# Fitting an antibody to the charged helices of a SnoaL-like protein

A protein surface that mixes charged and nonpolar side chains poses a chemical problem: a binder must cover the nonpolar patches without stripping water from charges it cannot partner. The surface considered here belongs to a SnoaL-like domain-containing protein from Nocardiaceae, and the binder is an antibody Fv. All structures and binding effects are computed from modelled interfaces, not measured.

Target sequence: MTNTENRVDTEACVERIESVCMAVVARDLEGVLDHFAEDCVFVNGVTGTTVPGKAELVNFLNDIWASFPEYTPRPVAAHLEQTTLGMLFETTVELPATDEKASPDGTKVRWLTSSFFTFDPTSMKIIRDVYYADEAAVEQMINEAGRAG

Starting design: VH: QVHLVQSGSELKKPGASVKVSCKASGYTFNVYQIKWVRQAPGQGLEWMGWINVGRDKPAYAQGFTGRFVFSLDTSVDTAFLEISSLKTEDTGIYYCATTLIYVSDDDDPGLELSEVWGRGTLVTVSS VL: QSVLTQPPSASGTPGQSVNISCSGSSSNIGSNSVYWYQQLPGTAPKLLIYRDNNRPSGVPDRFSGSKSDTSASLAISGLRSEDEADYYCATRPSKPSLRLFGGGTKLTVL

The predicted pose of the binder on its target:
Amino acid sequence: MTNTENRVDTEACVERIESVCMAVVARDLEGVLDHFAEDCVFVNGVTGTTVPGKAELVNFLNDIWASFPEYTPRPVAAHLEQTTLGMLFETTVELPATDEKASPDGTKVRWLTSSFFTFDPTSMKIIRDVYYADEAAVEQMINEAGRAG
Amino acid sequence: QVHLVQSGSELKKPGASVKVSCKASGYTFNVYQIKWVRQAPGQGLEWMGWINVGRDKPAYAQGFTGRFVFSLDTSVDTAFLEISSLKTEDTGIYYCATTLIYVSDDDDPGLELSEVWGRGTLVTVSS
Amino acid sequence: QSVLTQPPSASGTPGQSVNISCSGSSSNIGSNSVYWYQQLPGTAPKLLIYRDNNRPSGVPDRFSGSKSDTSASLAISGLRSEDEADYYCATRPSKPSLRLFGGGTKLTVL
């Protein structure tokens, strides 16, 4: 009986998510996807949408990178339960300048985001990522910066 | 279909500079990175780095942080590699490449990945 | 520095199968996805396998990739004369976001 074989190490999981964050900062879509299983599921917990998971992750990242010149998630808390790592991020973004000469005074805002990552204990790849964010706070920060998407 | 069209061969002397172009053509430019790869004569492939489309923000592999500069001109969908203070060991073929990742049809949605490579630009540095 | 080691050459006869190995470490193949490239003489590289065992559209299923621990393998079944080329594995080191290429394997079809 091997009911306890499906365990993962917290440090290993956090290191993988840190690698994902580095790829996100670098806008390295291939680098992000390398950490996710081919049949993974991405769930937008705010909308409740359950479309193809990896495709939804691609769409999510494309939207973020199209919206923000810089996007920097920083892990601030983590808790592992069996194979699922709950993680809280303080995400810093820079809002786009309005001049094509690229004013150096881009506005930076911070908000909290979270994800629950489920890992395959054999491959250590992410098989499920359930994302949450306060969309009203994000929309307010963007509106206060005067940006129309 | 996306195509990458590279500029023609270059013959240079040591100490000169060269600028290789890589023009993207086809429909909507949906790549996030233009990647650069070097191949010295009779040698293997060597990853040089990449530049983000739309941000003009390069990243360089170790060994390519000095004399090598990636840049973009988005008004003509063209990426550039500039090599200054050329040395004979810079002789080789320089490729640009990009990875296309997009969601497949609705019936069985998934990711499709392909890579597009330029034909390469031969740079010869000799005295 | 991370190194991906491939045999410098491999050979087979038409109709046979051949495997090309790629040896690395826990910091590259062990932690990251493996890619395989074919380079026909005088041409640019072509992606054959991405993320360990996936084929881009247009790559025949007689090309397959596998990975175990810190090693990867490209299998070519039903070998044909047009498969004569250089083959490269690639992966990321754990820290840089860029791919690292193996030294390449020259496949000869006898």

Binder residues are marked HC (heavy chain) or LC (light chain), and unmarked residues belong to the target. Numbering is sequential along each chain, rather than following an antibody scheme.

## HC T to K at position 99 and P to E at position 109

For HC K99 with HC E109, the predicted outcome is a loss of affinity. In CDR-H3, HC T99 originally hydrogen-bonds to E30, while HC P109 grazes P52. Lysine might seem a natural partner for E30, but the variant yields no reliable pose, and the starting design is kept.

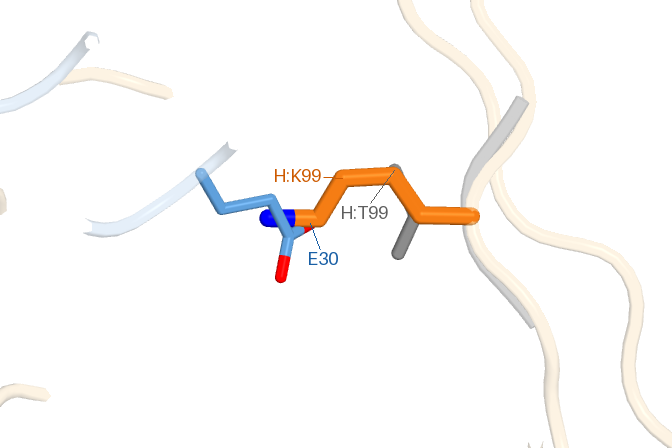
HC T to K at position 99, overlaid on the earlier pose near E30, with the old side chain gray, the new one orange and target residues blue. Only one of the repeated predictions is pictured each time, with dashes for its possible hydrogen bonds; the text counts only contacts that most of the models share.

## HC L to V at position 113

The HC V113 variant is assessed next, and its predicted binding is much stronger than that of the best design so far. Both side chains only brush E30, so direct contact explains little. Elsewhere, HC Y32 gains packing on W65, and HC Q33 and HC N52 bond to the backbone of A26 and V25, although HC K35 loses its salt bridge to E30. The smaller residue may let the loops settle differently. It is carried forward.

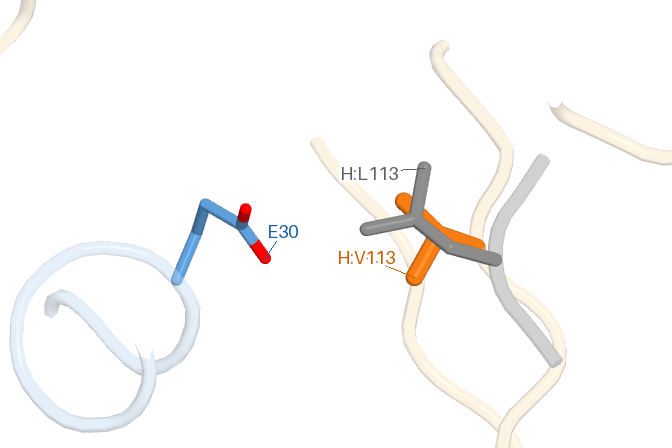
HC L to V at position 113, shown with E30.

## HC I to V at position 101 and L to I at position 111

With HC V101 and HC I111, the binder is expected to be tighter than the best design so far. The valine keeps L29 and E30 but gives up L33 and V58, while the isoleucine covers K54, A55 and V58 as leucine did. HC T99 and HC V113 now pack on E30. Compact, branched side chains may seat CDR-H3 better against these helices, though neither mutation can be credited alone. Both are retained.

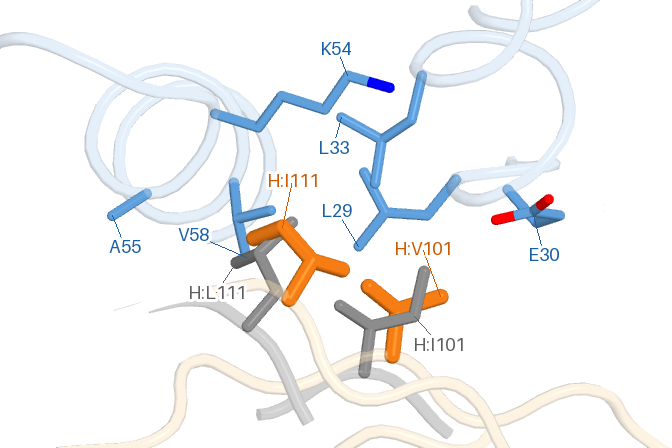
HC I to V at position 101 and L to I at position 111, with L29, E30, L33, K54, A55 and V58.

## HC G to Y at position 54 and LC R to Y at position 51

Applied to this binder, HC Y54 and LC Y51 are predicted to be neutral for binding. HC Y54 rests on R27, which glycine hardly reached. LC Y51 trades salt bridges to E30 and E38 for hydrogen bonds to E30 and packing on L33, and removes a positive charge near K54. Gains and losses plausibly cancel, and the pair is not adopted.

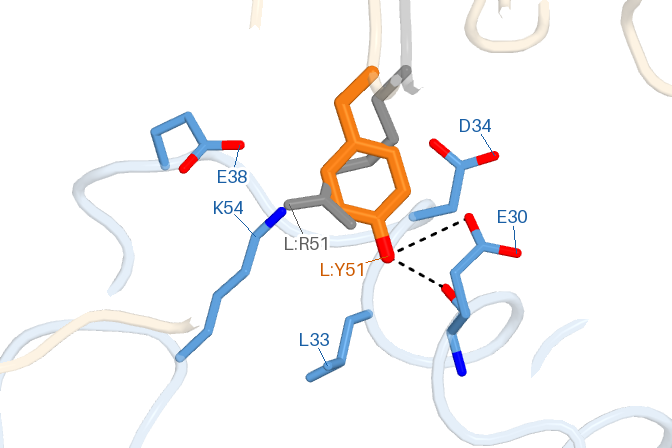
LC R to Y at position 51, with E30, L33, D34, E38 and K54.

## HC V to I at position 103, LC Y to D at position 35 and LC K to E at position 95

For HC I103, LC D35 and LC E95 together, the prediction is a large loss of affinity. Beforehand, HC V103 sits on A55 and V58, LC Y35 hydrogen-bonds to E30, and LC K95 lies against M22. No dependable pose emerges afterwards. An aspartate facing E30 could be repelled, but the cause is not isolated.

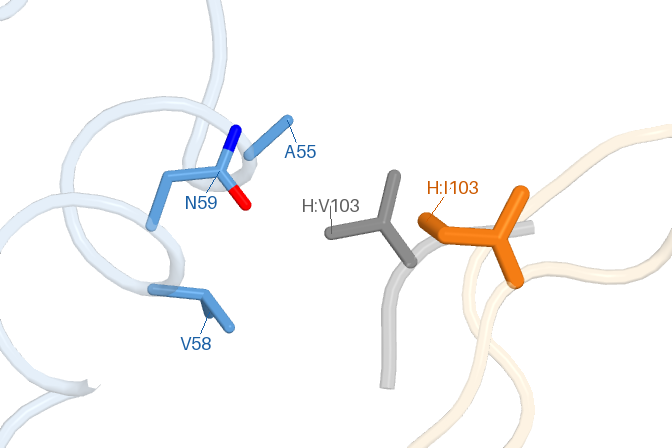
HC V to I at position 103, overlaid on the earlier pose with A55, V58 and N59.

## HC V to L at position 103, LC S to M at position 33 and LC Y to R at position 35

This design combines HC L103, LC M33 and LC R35, and its computed binding is far weaker than that of the best design so far. Again the complex cannot be modelled with confidence. The mutations alter the contact with A55 and V58 and replace hydroxyls that bonded to D34 and E30. Offering E30 a positive charge does not rescue this combination.

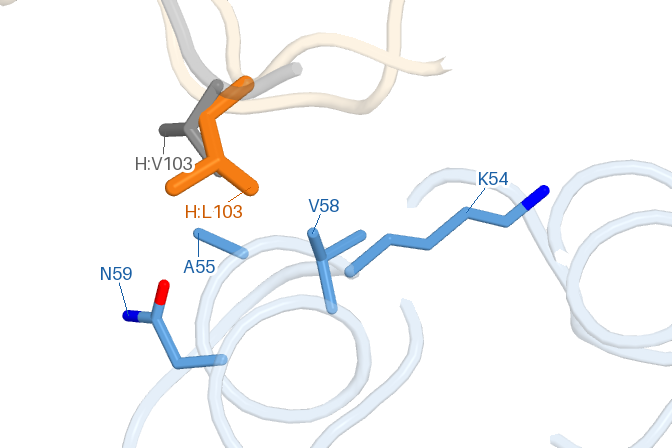
HC V to L at position 103, overlaid on the earlier pose with K54, A55, V58 and N59.

## LC S to R at position 31

With LC R31, predicted binding is on par with the best design so far. Serine scarcely meets R16. Arginine bonds to R16 through its backbone and forms a salt bridge with E15, but brings like charges together at R16, which may offset the benefit. Serine stays.

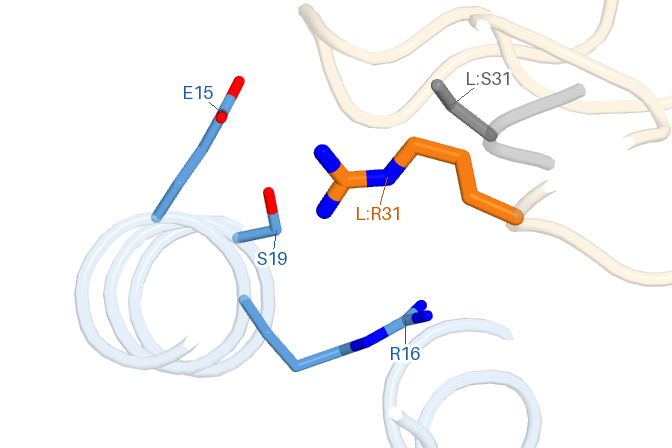
LC S to R at position 31, with E15, R16 and S19.

## LC S to D at position 33

Applied alone, LC D33 is predicted to be strongly detrimental. The serine's hydrogen bond to D34 gives way to two neighbouring carboxylates. A salt bridge forms with K125, but LC S94 and LC R99 lose their bonds to D28. Holding a charge on such a short side chain against D34 probably costs more than the bridge returns.

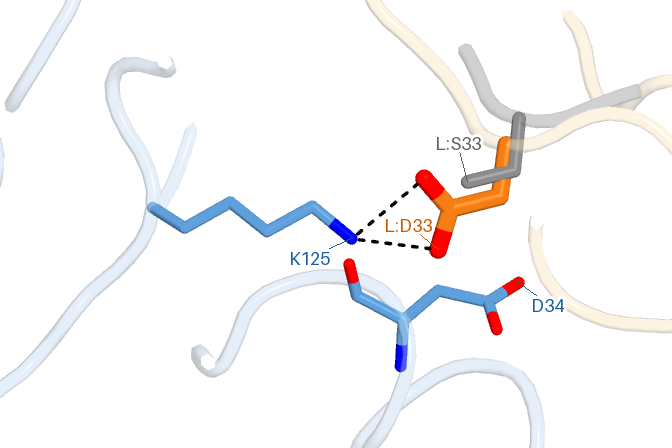
LC S to D at position 33, with D34 and K125.

## HC Y to F at position 32, LC S to E at position 33 and LC R to P at position 99

For HC F32, LC E33 and LC P99, the predicted outcome is essentially unchanged affinity. HC F32 loses tyrosine's hydrogen bond to N62 but packs on R27, N62, W65 and A66. LC P99 forfeits the salt bridge to D28. LC E33, like aspartate, lies near D34 and pairs with K125, so an acid here is not always ruinous. Its greater reach, or the accompanying mutations, may compensate. None is kept.

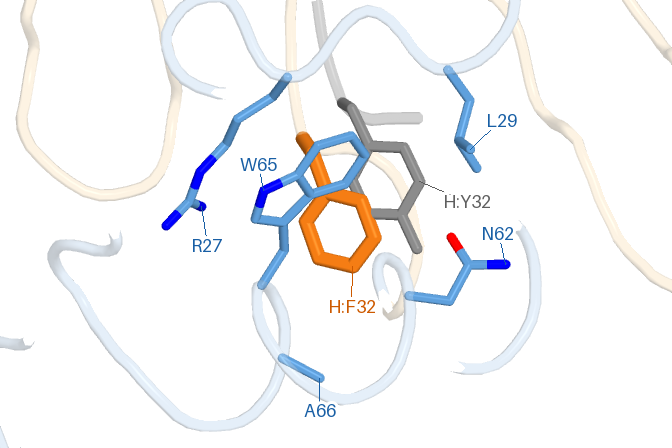
HC Y to F at position 32, with R27, L29, N62, W65 and A66.

## HC R to Y at position 55 and V to D at position 101

Here the variant carries HC Y55 and HC D101, and its modelled binding is much weaker than that of the best design so far. HC Y55 exchanges arginine's contact with P69 for V25 and E70. HC D101 puts a carboxylate against nonpolar L29 and V58 and beside acidic E30. Burying that charge is the likelier culprit, although it is not tested separately.

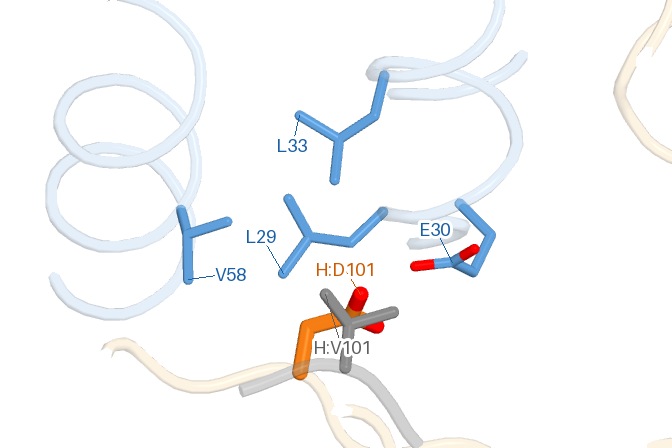
HC V to D at position 101, with L29, E30, L33 and V58.

## HC Y to T at position 32, LC S to F at position 33 and LC K to R at position 95

With HC T32, LC F33 and LC R95, the binder is expected to be far looser than the best design so far. HC T32 still touches R27 and W65, but bonds to the R27 backbone instead of N62. LC F33 presses on D34 and K125 without serine's hydrogen bond, a seemingly poor match for charged neighbours. LC R95 leaves M22 and only skims E15.

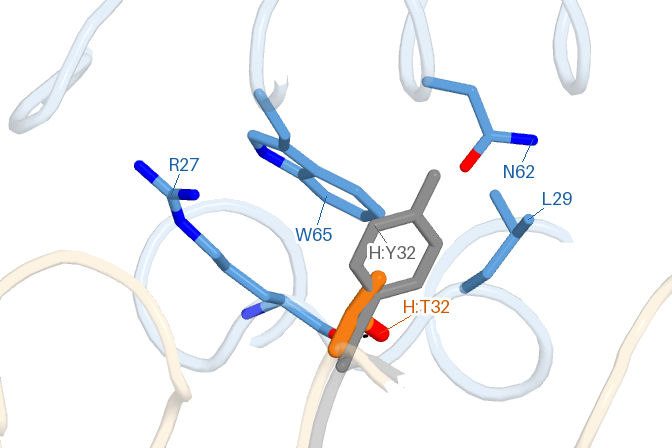
HC Y to T at position 32, with R27, L29, N62 and W65.

## HC Y to T at position 32, LC S to G at position 33 and LC S to T at position 94

Applied together, HC T32, LC G33 and LC T94 are predicted to be neutral, and are not adopted. HC T32 again bonds to the R27 backbone, and LC G33 holds D34 through its own backbone. LC T94 loses A23 and D28, while HC R55 gains a salt bridge to D105. Since HC T32 is tolerated here, the preceding loss more probably stems from the light-chain mutations.

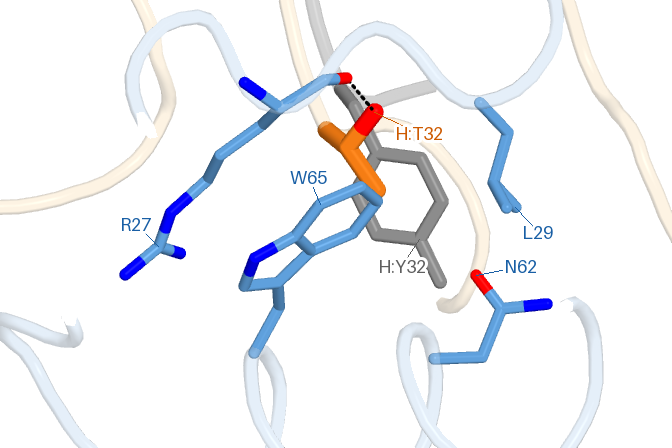
HC Y to T at position 32, with R27, L29, N62 and W65.

## LC Y to H at position 35

For LC H35, the prediction is a large loss of affinity. Tyrosine packs on E30 and hydrogen-bonds to it, whereas the shorter histidine does neither and only grazes D34. This single mutation suggests that tyrosine's ring and reach matter, consistent with the predicted losses in designs carrying aspartate or arginine here.

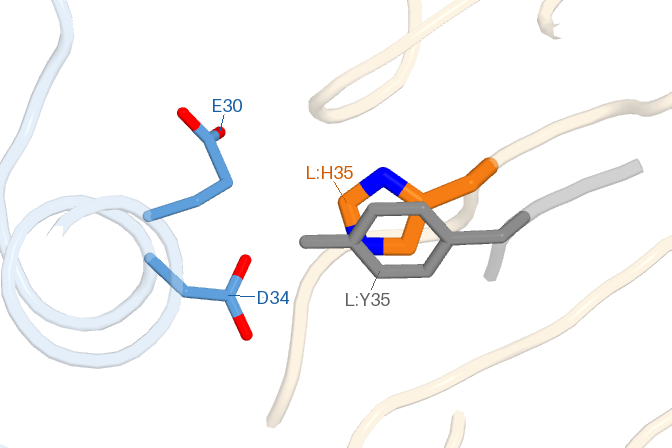
LC Y to H at position 35, with E30 and D34.

## HC V to L at position 113 and LC R to Y at position 99

The variant now assessed has HC L113 and LC Y99, and its predicted binding is far weaker than that of the best design so far. It replaces the valine against E30 and the arginine paired with D28, and no credible pose results. Because LC R99 was dispensable in an earlier combination, suspicion falls on the restored leucine, though tyrosine may contribute.

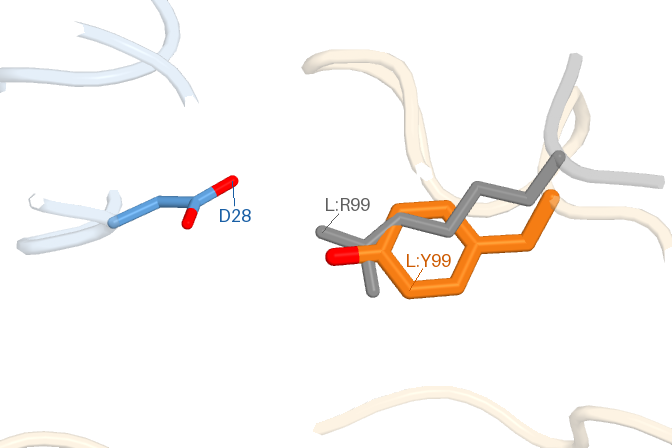
LC R to Y at position 99, shown with D28.

## HC T to N at position 28, LC S to F at position 94 and LC S to Y at position 97

With HC N28, LC F94 and LC Y97, the binder is expected to be tighter than the best design so far. LC Y97, where serine made no lasting contact, takes over the A23 packing and D28 hydrogen bond from LC S94. LC F94 lies against E15 and R16. HC N28 newly brushes A66, and nearby HC V31 gains W65 and A66. Broader coverage may explain the gain, and all three are carried forward.

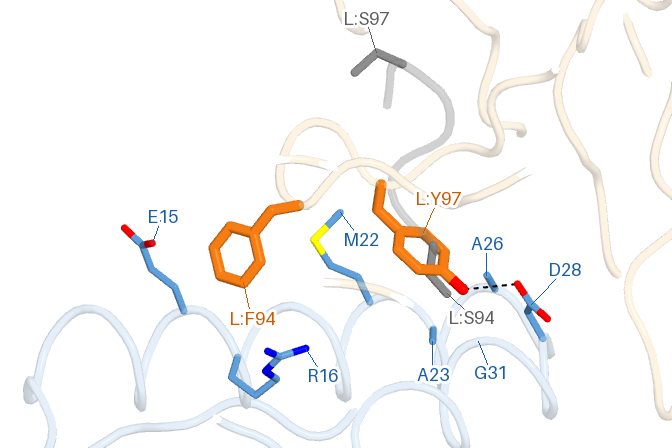
LC S to F at position 94 and S to Y at position 97, with the old binder overlaid on the new pose near E15, R16, A23 and D28.

## HC V to S at position 31, HC T to E at position 99 and LC N to Y at position 32

Applied to this binder, HC S31, HC E99 and LC Y32 are predicted to be strongly detrimental. HC S31 retains only glancing contact with W65 and A66, and HC Y32 also loses W65. HC E99 replaces a light touch on E30 with negative charge near both D28 and E30. LC Y32 remains peripheral, like the asparagine. Lost packing and repulsion may both contribute.

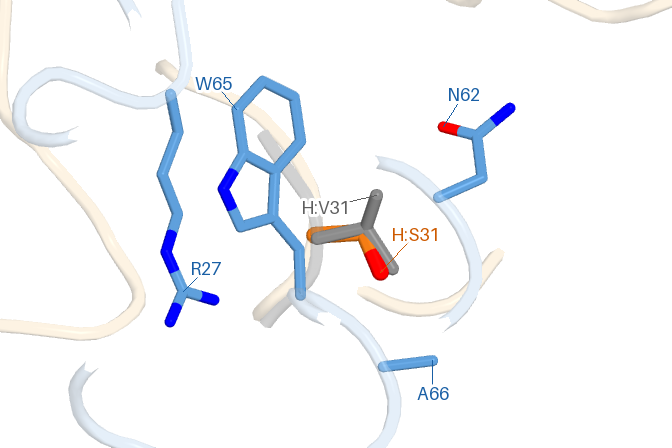
HC V to S at position 31, with R27, N62, W65 and A66.

## HC N to A at position 52 and T to E at position 99

For HC A52 with HC E99, the predicted outcome is a loss of affinity. Alanine packs on A26 and R27 but cannot supply asparagine's hydrogen bonds to the V25 and A26 backbone. HC E99 again sits near D28. Either could be responsible, and neither is kept.

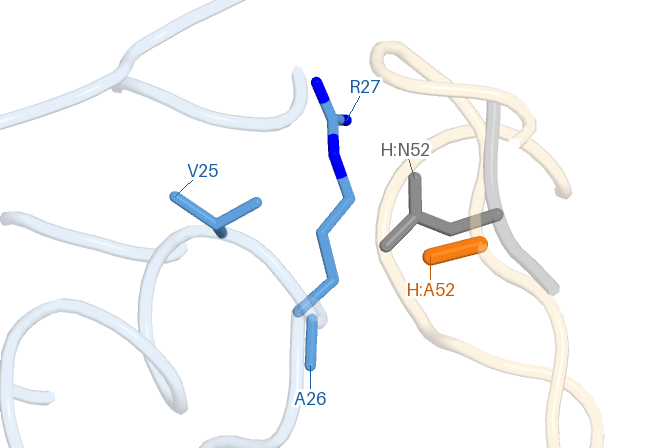
HC N to A at position 52, with V25, A26 and R27.

## What the target asks of a binder

The best design overall carries HC N28, V101, I111 and V113 with LC F94 and Y97. Its interface is modelled with confidence, and its predicted binding is far stronger than that of the starting design.

Final design: VH: QVHLVQSGSELKKPGASVKVSCKASGYNFNVYQIKWVRQAPGQGLEWMGWINVGRDKPAYAQGFTGRFVFSLDTSVDTAFLEISSLKTEDTGIYYCATTLVYVSDDDDPGIEVSEVWGRGTLVTVSS VL: QSVLTQPPSASGTPGQSVNISCSGSSSNIGSNSVYWYQQLPGTAPKLLIYRDNNRPSGVPDRFSGSKSDTSASLAISGLRSEDEADYYCATRPFKPYLRLFGGGTKLTVL

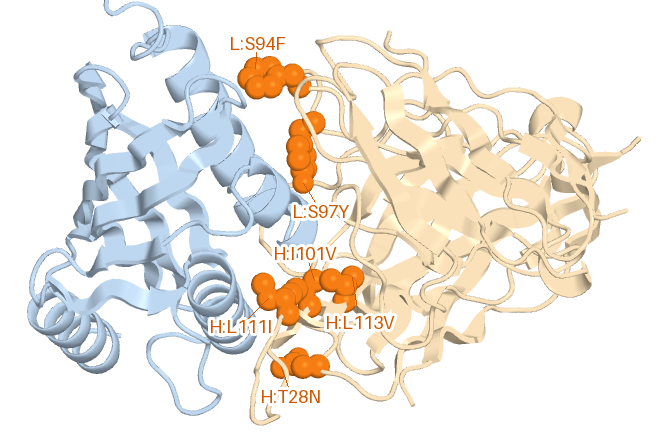
The final complex, with the target pale blue, the binder pale orange and side chains that differ from the start as orange spheres.

The predictions favor compact, branched nonpolar residues in CDR-H3: HC V101, V103 and I111 over L29, A55 and V58, and HC V113 beside E30, the best-supported single gain. They also favor covering W65 and A66 with HC V31, and hydrogen bonding to the V25 to R27 backbone through HC Q33 and N52.

The acidic stretch appears to want well-placed hydroxyls, with LC Y35 at E30, LC S33 at D34 and LC Y97 at D28, supported by salt bridges from LC R51 and R92. LC F94 extends the interface to E15 and R16.

The predictions argue against shortening LC Y35 or placing aspartate at LC position 33. Less certainly, since these mutations come in combinations, they disfavor bulky nonpolar residues at LC position 33, acids at HC positions 99 and 101, and enlarging HC V103. On this surface, a new salt bridge is not enough to improve predicted affinity when it also brings like charges together.